# Antibody variants against a Rap1a domain protein from Polynucleobacter

The surface this antibody covers is part helix and part loop. The helices present acidic, basic and aliphatic side chains, while the neighbouring loops are rich in proline and tyrosine. This surface belongs to a Rap1a immunity protein domain-containing protein from Polynucleobacter, and the binder is an Fv, a pair of heavy and light variable domains. Every structure and outcome here comes from computation, with nothing measured at the bench.

Target sequence: MITKSPLLLLLPLLIGTFASFNAWADLSIADYENKSKTQSTNTYLLGLSSGLNTANKALVNNKQVPLYCFPPYLKLSISDYREIIATGINEIADNPIKPNVDDILLKKLRKLYPCGYN

Starting design: VH: EVQLVQSGAEVKKPGASVKVSCKASGYTFTDYGIHWVRQAPGQGLEWIGYIFPESGYTTYRRKFQGRVTMTADTSTSTVYMELSSLRSEDTAVYYCARDRRPKEPSSGLAYWGQGTLVTVSS VL: DVQVTQSPSSLSASVGDRVTITCRSSQSLLYLSGRQLLSWYLHKPGKAPQLLIYEASKRASGVPDRFSGSGSGTDFTLTISSLQPEDFATYYCQQSLYIPHTFGQGTKVEIK

Co-folded model of the target and the binder:
Amino acid sequence: MITKSPLLLLLPLLIGTFASFNAWADLSIADYENKSKTQSTNTYLLGLSSGLNTANKALVNNKQVPLYCFPPYLKLSISDYREIIATGINEIADNPIKPNVDDILLKKLRKLYPCGYN
Amino acid sequence: EVQLVQSGAEVKKPGASVKVSCKASGYTFTDYGIHWVRQAPGQGLEWIGYIFPESGYTTYRRKFQGRVTMTADTSTSTVYMELSSLRSEDTAVYYCARDRRPKEPSSGLAYWGQGTLVTVSS
Amino acid sequence: DVQVTQSPSSLSASVGDRVTITCRSSQSLLYLSGRQLLSWYLHKPGKAPQLLIYEASKRASGVPDRFSGSGSGTDFTLTISSLQPEDFATYYCQQSLYIPHTFGQGTKVEIK
Repeated sequence: MITKSPLLLLLPLLIGTFASFNAWADLSIADYENKSKTQSTNTYLLGLSSGLNTANKALVNNKQVPLYCFPPYLKLSISDYREIIATGINEIADNPIKPNVDDILLKKLRKLYPCGYN
Repeated sequence: EVQLVQSGAEVKKPGASVKVSCKASGYTFTDYGIHWVRQAPGQGLEWIGYIFPESGYTTYRRKFQGRVTMTADTSTSTVYMELSSLRSEDTAVYYCARDRRPKEPSSGLAYWGQGTLVTVSS
Repeated sequence: DVQVTQSPSSLSASVGDRVTITCRSSQSLLYLSGRQLLSWYLHKPGKAPQLLIYEASKRASGVPDRFSGSGSGTDFTLTISSLQPEDFATYYCQQSLYIPHTFGQGTKVEIK
């Protein structure tokens, strides 16, 4: 008793262009600049800045020195973060070893907004 | 009219402390940072640090770390700079100055106190 | 620390002369929104310093239009188009982008 197999339902393969997405922790300068001002880099910067600010708050709550200290009334927009990153990228233009964008942003935030000299 | 009025001249011995006052008027005291700047005889201007009166947030130049304390009294609209362990090289005119605008970063010191001469001599 | 270096350290000039003072920063002073955080001050003995120029090129309130500032990044210039008797003083640039805020060493403008 041999019954023919039911017709295989072939799901159509959606072959779209795969945008190469770096892990958010691995966003290189090149990938960032290639995707600049896209919705995906806006979402990346929102997540990155929120994550850094949250980590800062956790340090303060644990009685530790935060990574950077915004002065009173300072609020940074996404475009401000883009300018900070752009400045940081420009400062290392001659460095043969290029850090990722999150490292550049953090280093620049610590330089612009230090937590007091004691 | 914005005014910053400082306390009078002081003569101190090495190892002593000095506390210079800066009374502000003519603006909302808590909205602006107050900087301290000094000039030793024959020298240029030297930034010491600043305080934001509302929060008590302070930042000092590293060479003054451990010797300078800036405080604010919002009830009298007065900022104080205390410098301890005085040395002869701390002889200078000390100025308080207010930022041009309330927002960071500082973009110019538009209003200055008259200066306070502190003389440190044995 | 960010260093700012003035040139010249002193100069002699006559009333009516054009005076140019330069300030060079060891790092770019470009902040957000195109703001160049470099200021110029006038200082006379026995008086408080006076803000002349803020954000590289903007005249402070009440400053005569013979004073102008220019420059960006690391290189800045103060120009007095026609020196007046009250302009004989020491001039300072200051960067205020990075802590500690730093002044140039000063440029003394003396009567010839």

Binder residues carry H: for the heavy chain or L: for the light chain, and target residues have no prefix. Numbering runs sequentially along each chain rather than following an antibody scheme. Each mutant is built on and compared with the working design, the best one so far.

## L:P100V

Q: What happens when a proline in CDR-L3 becomes valine?

A: The modelled interaction gets much weaker. L:P100 only grazes Y117, yet the valine mutant cannot be placed on the target with confidence. So slight a contact does not explain the loss. Proline restricts the backbone, so it may be holding the loop in shape. The proline stays.

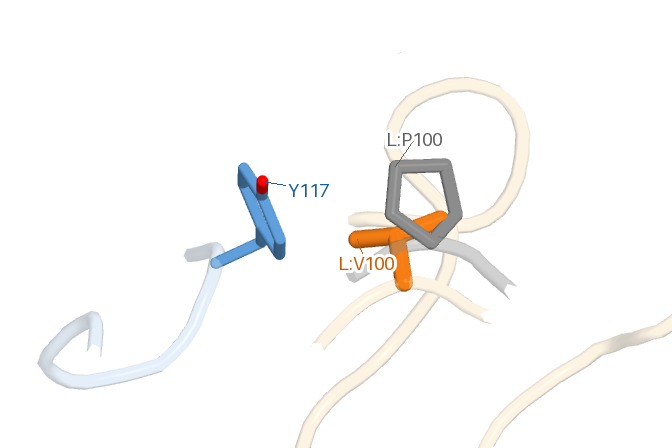
L:P100V is overlaid on the earlier pose near Y117, with the old side chain gray, the new one orange and the target blue. The close-ups each come from a single predicted structure, whose polar contacts are dashed; only those that persist from model to model count as bonds in the text.

## H:E104W and L:Y31M

Q: Suppose tryptophan replaces a glutamate in CDR-H3 while methionine replaces a tyrosine in CDR-L1. What follows?

A: A far weaker modelled interaction, and neither swap is kept. In the working design, H:E104 rests against P71, while L:Y31 lies against L112 and hydrogen-bonds to Y113. The mutant has no reliable docked structure. Methionine lacks tyrosine's ring and hydroxyl, and tryptophan adds considerable bulk, so either could be responsible.

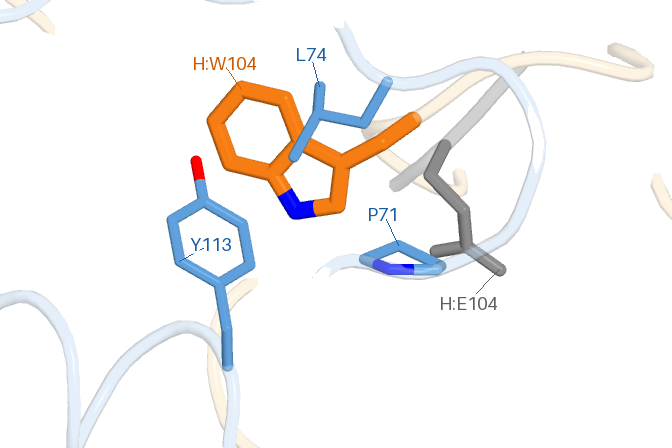
H:E104W is overlaid on the earlier pose beside P71, L74 and Y113.

## L:S33R

Q: How does the design fare with arginine in place of a small CDR-L1 serine?

A: Its modelled interaction gets stronger, and L:S33R joins the working design. The serine's backbone hydrogen-bonds to E83. Arginine keeps that bond and adds a salt bridge to D80, so a long, positive side chain appears to suit this acidic stretch of helix. The gain comes even though H:F52 loses its packing with P72, and H:E104 with P71.

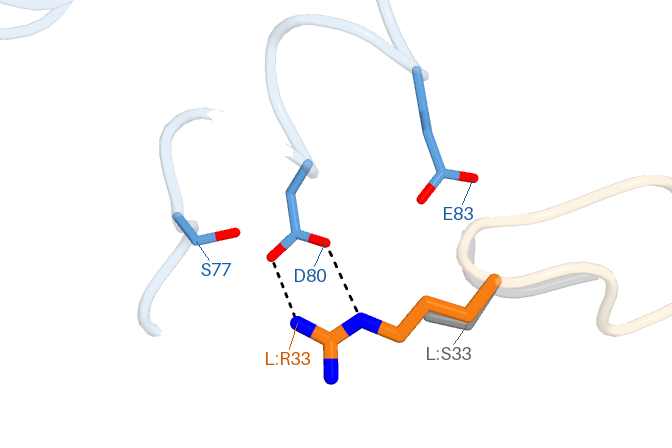
L:S33R is shown with target residues S77, D80 and E83.

## L:Y31D and L:I99L

Q: What about aspartate for the CDR-L1 tyrosine, together with leucine for isoleucine in CDR-L3?

A: The pair greatly weakens the modelled interaction and is dropped. Beforehand, L:Y31 engages L112 and Y113, and L:I99 sits against P114; afterwards, no dependable arrangement emerges. Aspartate would bring a charge next to hydrophobic L112, while leucine branches differently from isoleucine. Their effects cannot be separated here.

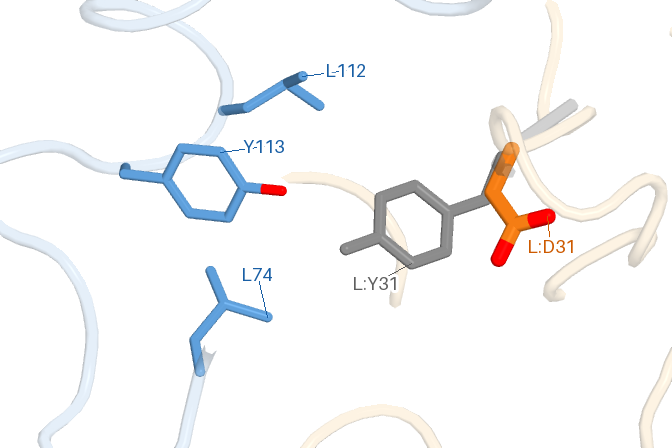
L:Y31D is overlaid on the earlier pose among L74, L112 and Y113.

## H:S55W and L:Y31F

Q: And if that tyrosine becomes phenylalanine while a CDR-H2 serine becomes tryptophan?

A: The modelled interaction is again much weaker, so the working design stands. H:S55 only brushes P72, and the mutant's placement is too uncertain to reveal new contacts. Phenylalanine retains a ring for L112 but has no hydroxyl to offer Y113. That may matter, or the tryptophan may simply not fit.

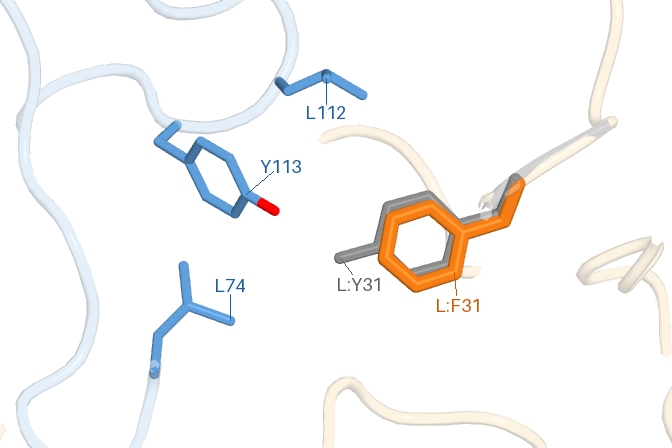
L:Y31F appears with target residues L74, L112 and Y113.

## H:G33Y

Q: What does it do to put tyrosine where CDR-H1 has a glycine?

A: It strengthens the modelled interaction, and the swap is carried forward. Glycine has no consistent contact with the target, whereas tyrosine lightly touches P71 and P72. H:F52 also regains its packing against P72. Aromatic rings pair well with prolines, but the direct contact is so light that the benefit may come partly from supporting neighbouring binder residues.

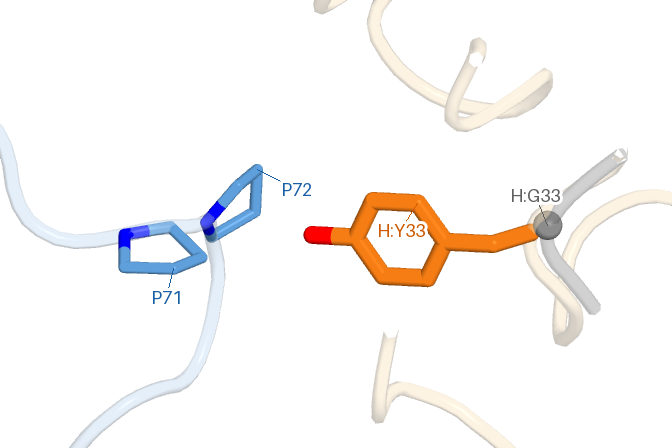
H:G33Y is shown beside target prolines P71 and P72.

## L:R33I

Q: Where does exchanging the CDR-L1 arginine for isoleucine lead?

A: To a much weaker modelled interaction, so arginine remains. L:R33 makes a salt bridge with D80 and a backbone hydrogen bond to E83, while the mutant finds no convincing position on the target. Isoleucine cannot pair with a carboxylate, and its branching near the backbone may also disturb the loop.

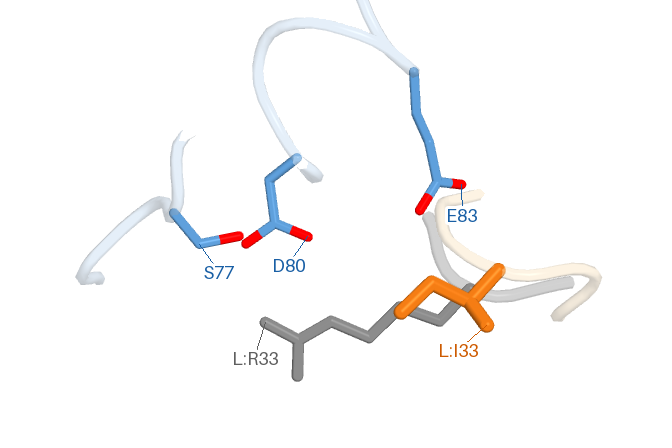
L:R33I is overlaid on the earlier pose near S77, D80 and E83.

## H:K103Y and L:L97F

Q: What comes of adding two aromatic rings, tyrosine for lysine in CDR-H3 and phenylalanine for leucine in CDR-L3?

A: The modelled interaction weakens sharply, and both swaps are set aside. In the working design, H:K103 lies against Y73 and L:L97 against L112. No trustworthy complex is predicted for the mutant. The rigid rings may crowd sites that accept aliphatic chains, though neither swap can be singled out.

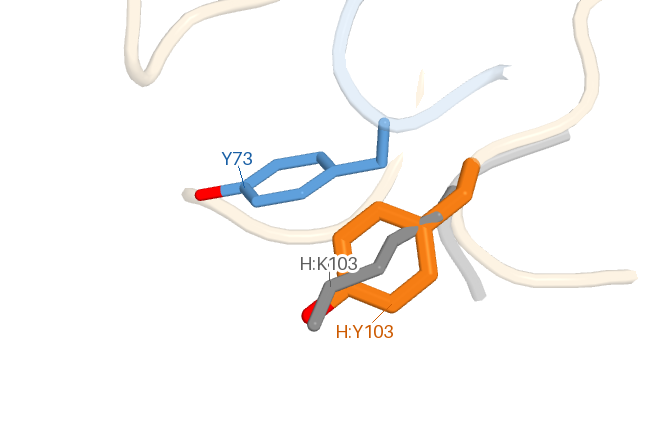
H:K103Y is shown next to target residue Y73.

## L:L97V

Q: What if the same CDR-L3 leucine is shortened to valine?

A: The modelled interaction is about unchanged, and the working design keeps leucine. Valine only just reaches L112, against which leucine packs, and L:L32 loses its packing with E83. Close contact between L:L97 and L112 therefore seems dispensable.

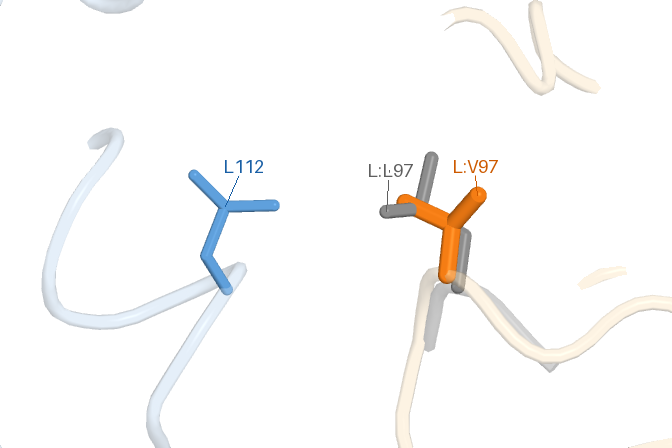
L:L97V appears beside target residue L112.

## H:Y33L and L:L32P

Q: How do leucine for the new CDR-H1 tyrosine and proline for a CDR-L1 leucine work together?

A: They leave the modelled interaction far weaker and are not retained. H:Y33 skims P71 and P72, while L:L32 nestles against D80, E83 and I84. The mutant's contacts cannot be assigned reliably. Proline could both cost that helix packing and bend CDR-L1, but losing the heavy-chain ring may contribute too.

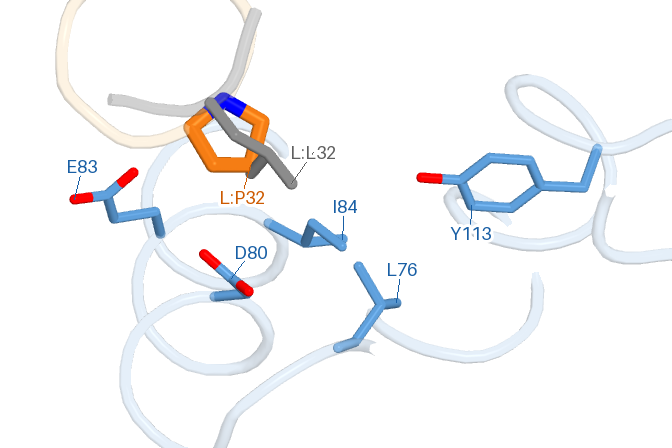
L:L32P is shown with L76, D80, E83, I84 and Y113.

## L:L97Y

Q: What is the effect of tyrosine, on its own, in place of the CDR-L3 leucine?

A: The modelled interaction becomes much weaker, and the swap is rejected. Tyrosine still packs against L112, as leucine does, but L:Y31 loses its own packing there. The larger ring plausibly displaces its neighbour. That would fit the tolerance for valine and the poor showing of the phenylalanine-containing mutant.

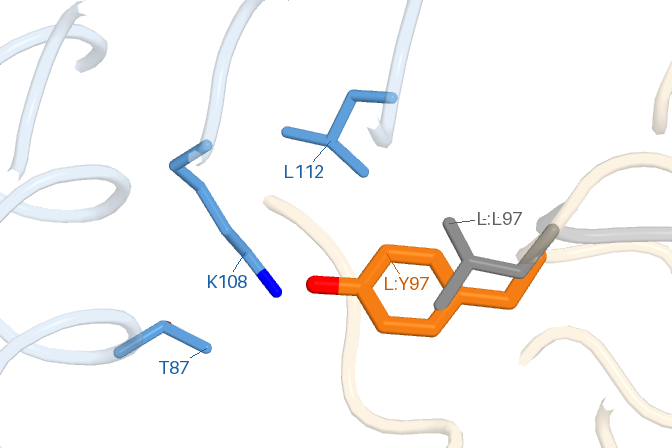
L:L97Y appears among target residues T87, K108 and L112.

## L:L97V and L:I99P

Q: Now valine returns, with proline replacing the nearby CDR-L3 isoleucine. What is the result?

A: The modelled interaction gets stronger, and both swaps enter the working design. Valine again loosens the contact with L112. Proline preserves isoleucine's packing against P114 and gains a backbone hydrogen bond to N118. Elsewhere, H:Y57 now hydrogen-bonds to the backbone of C69, and the backbone of framework residue H:Y60 bonds to those of G116 and N118.

Since L:L97V alone makes little difference, the gain points to proline, at least alongside valine. A stiffer loop may help both chains settle against the target.

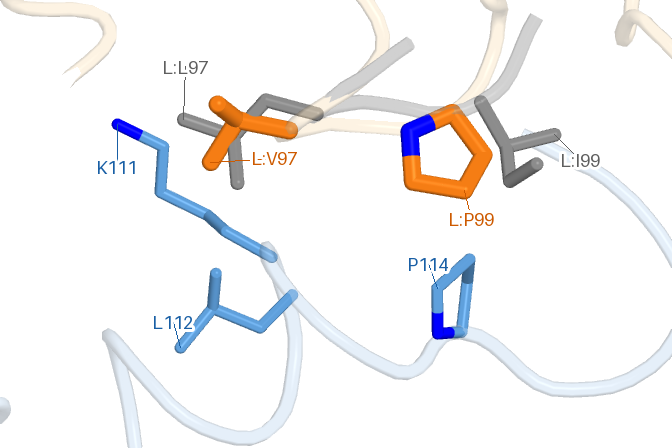
L:I99P and L:L97V are shown with K111, L112 and P114.

## L:Y31Q

Q: What happens when glutamine replaces the CDR-L1 tyrosine, with no accompanying swap?

A: The modelled interaction weakens, so tyrosine stays. Packing against L112 and the hydrogen bond to Y113 give way to glancing contacts with E83 and L112. Glutamine can form hydrogen bonds, but apparently cannot stand in for a flat ring tipped with a hydroxyl. The paired swaps at this position are consistent with that reading.

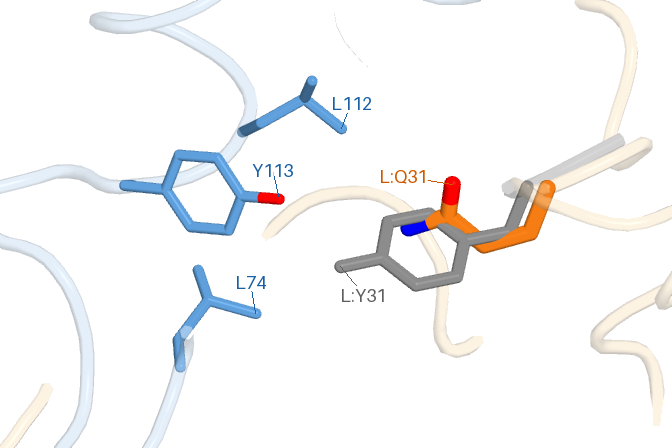
L:Y31Q is shown among L74, L112 and Y113.

## H:K103R

Q: How does arginine compare with lysine in CDR-H3?

A: The modelled interaction holds roughly steady, and lysine is retained. Both residues lie against Y73, suggesting that either long, positively charged chain serves here.

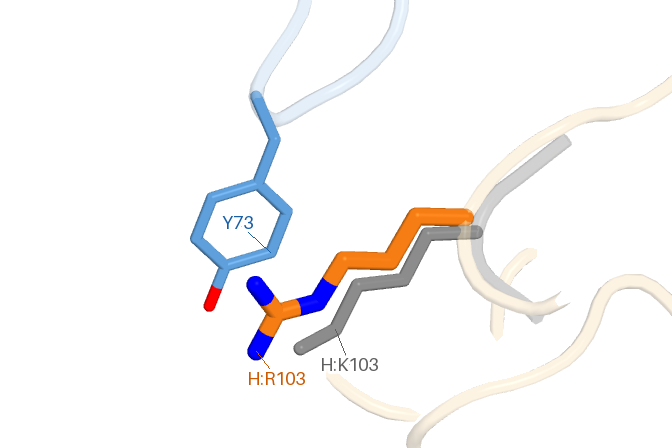
H:K103R appears beside target residue Y73.

## The final design and what the target wants

The best design overall carries H:G33Y, L:S33R, L:L97V and L:I99P. Its modelled interaction is far stronger than that of the starting design, and its interface is predicted with confidence.

Final design: VH: EVQLVQSGAEVKKPGASVKVSCKASGYTFTDYYIHWVRQAPGQGLEWIGYIFPESGYTTYRRKFQGRVTMTADTSTSTVYMELSSLRSEDTAVYYCARDRRPKEPSSGLAYWGQGTLVTVSS VL: DVQVTQSPSSLSASVGDRVTITCRSSQSLLYLRGRQLLSWYLHKPGKAPQLLIYEASKRASGVPDRFSGSGSGTDFTLTISSLQPEDFATYYCQQSVYPPHTFGQGTKVEIK

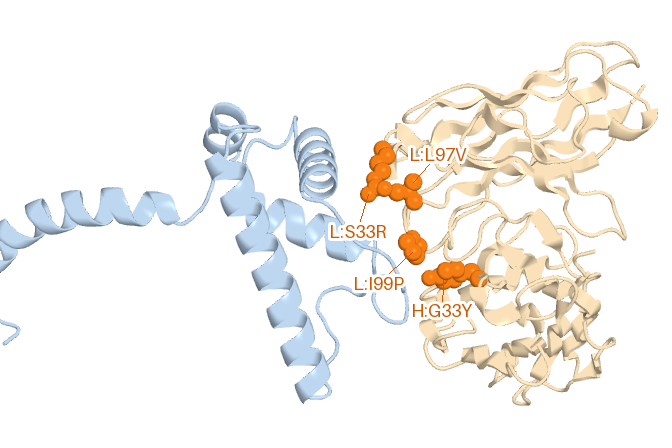
The whole final complex shows the target in pale blue and the binder in pale orange, with side chains that differ from the start as orange spheres.

Along the helices, the predictions favor a positive side chain, L:R33, opposite D80, and a tyrosine, L:Y31, that both covers L112 and bonds to Y113. L:L32 adds packing, while L:Y98, never varied here, lies against K111 and L112 and hydrogen-bonds to E91 and K108.

At the target's loops, they favor aromatic residues around P71 to Y73, where H:Y33 joins H:F52 and H:Y57, with lysine or arginine at H:103. Near P114 to N118, they favor prolines at L:99 and L:100, accompanied by backbone hydrogen bonds from the heavy-chain framework.

The predictions argue against replacing L:Y31, putting isoleucine at L:33 or valine at L:100, and fitting an aromatic ring into L:97, where a modest aliphatic side chain is enough.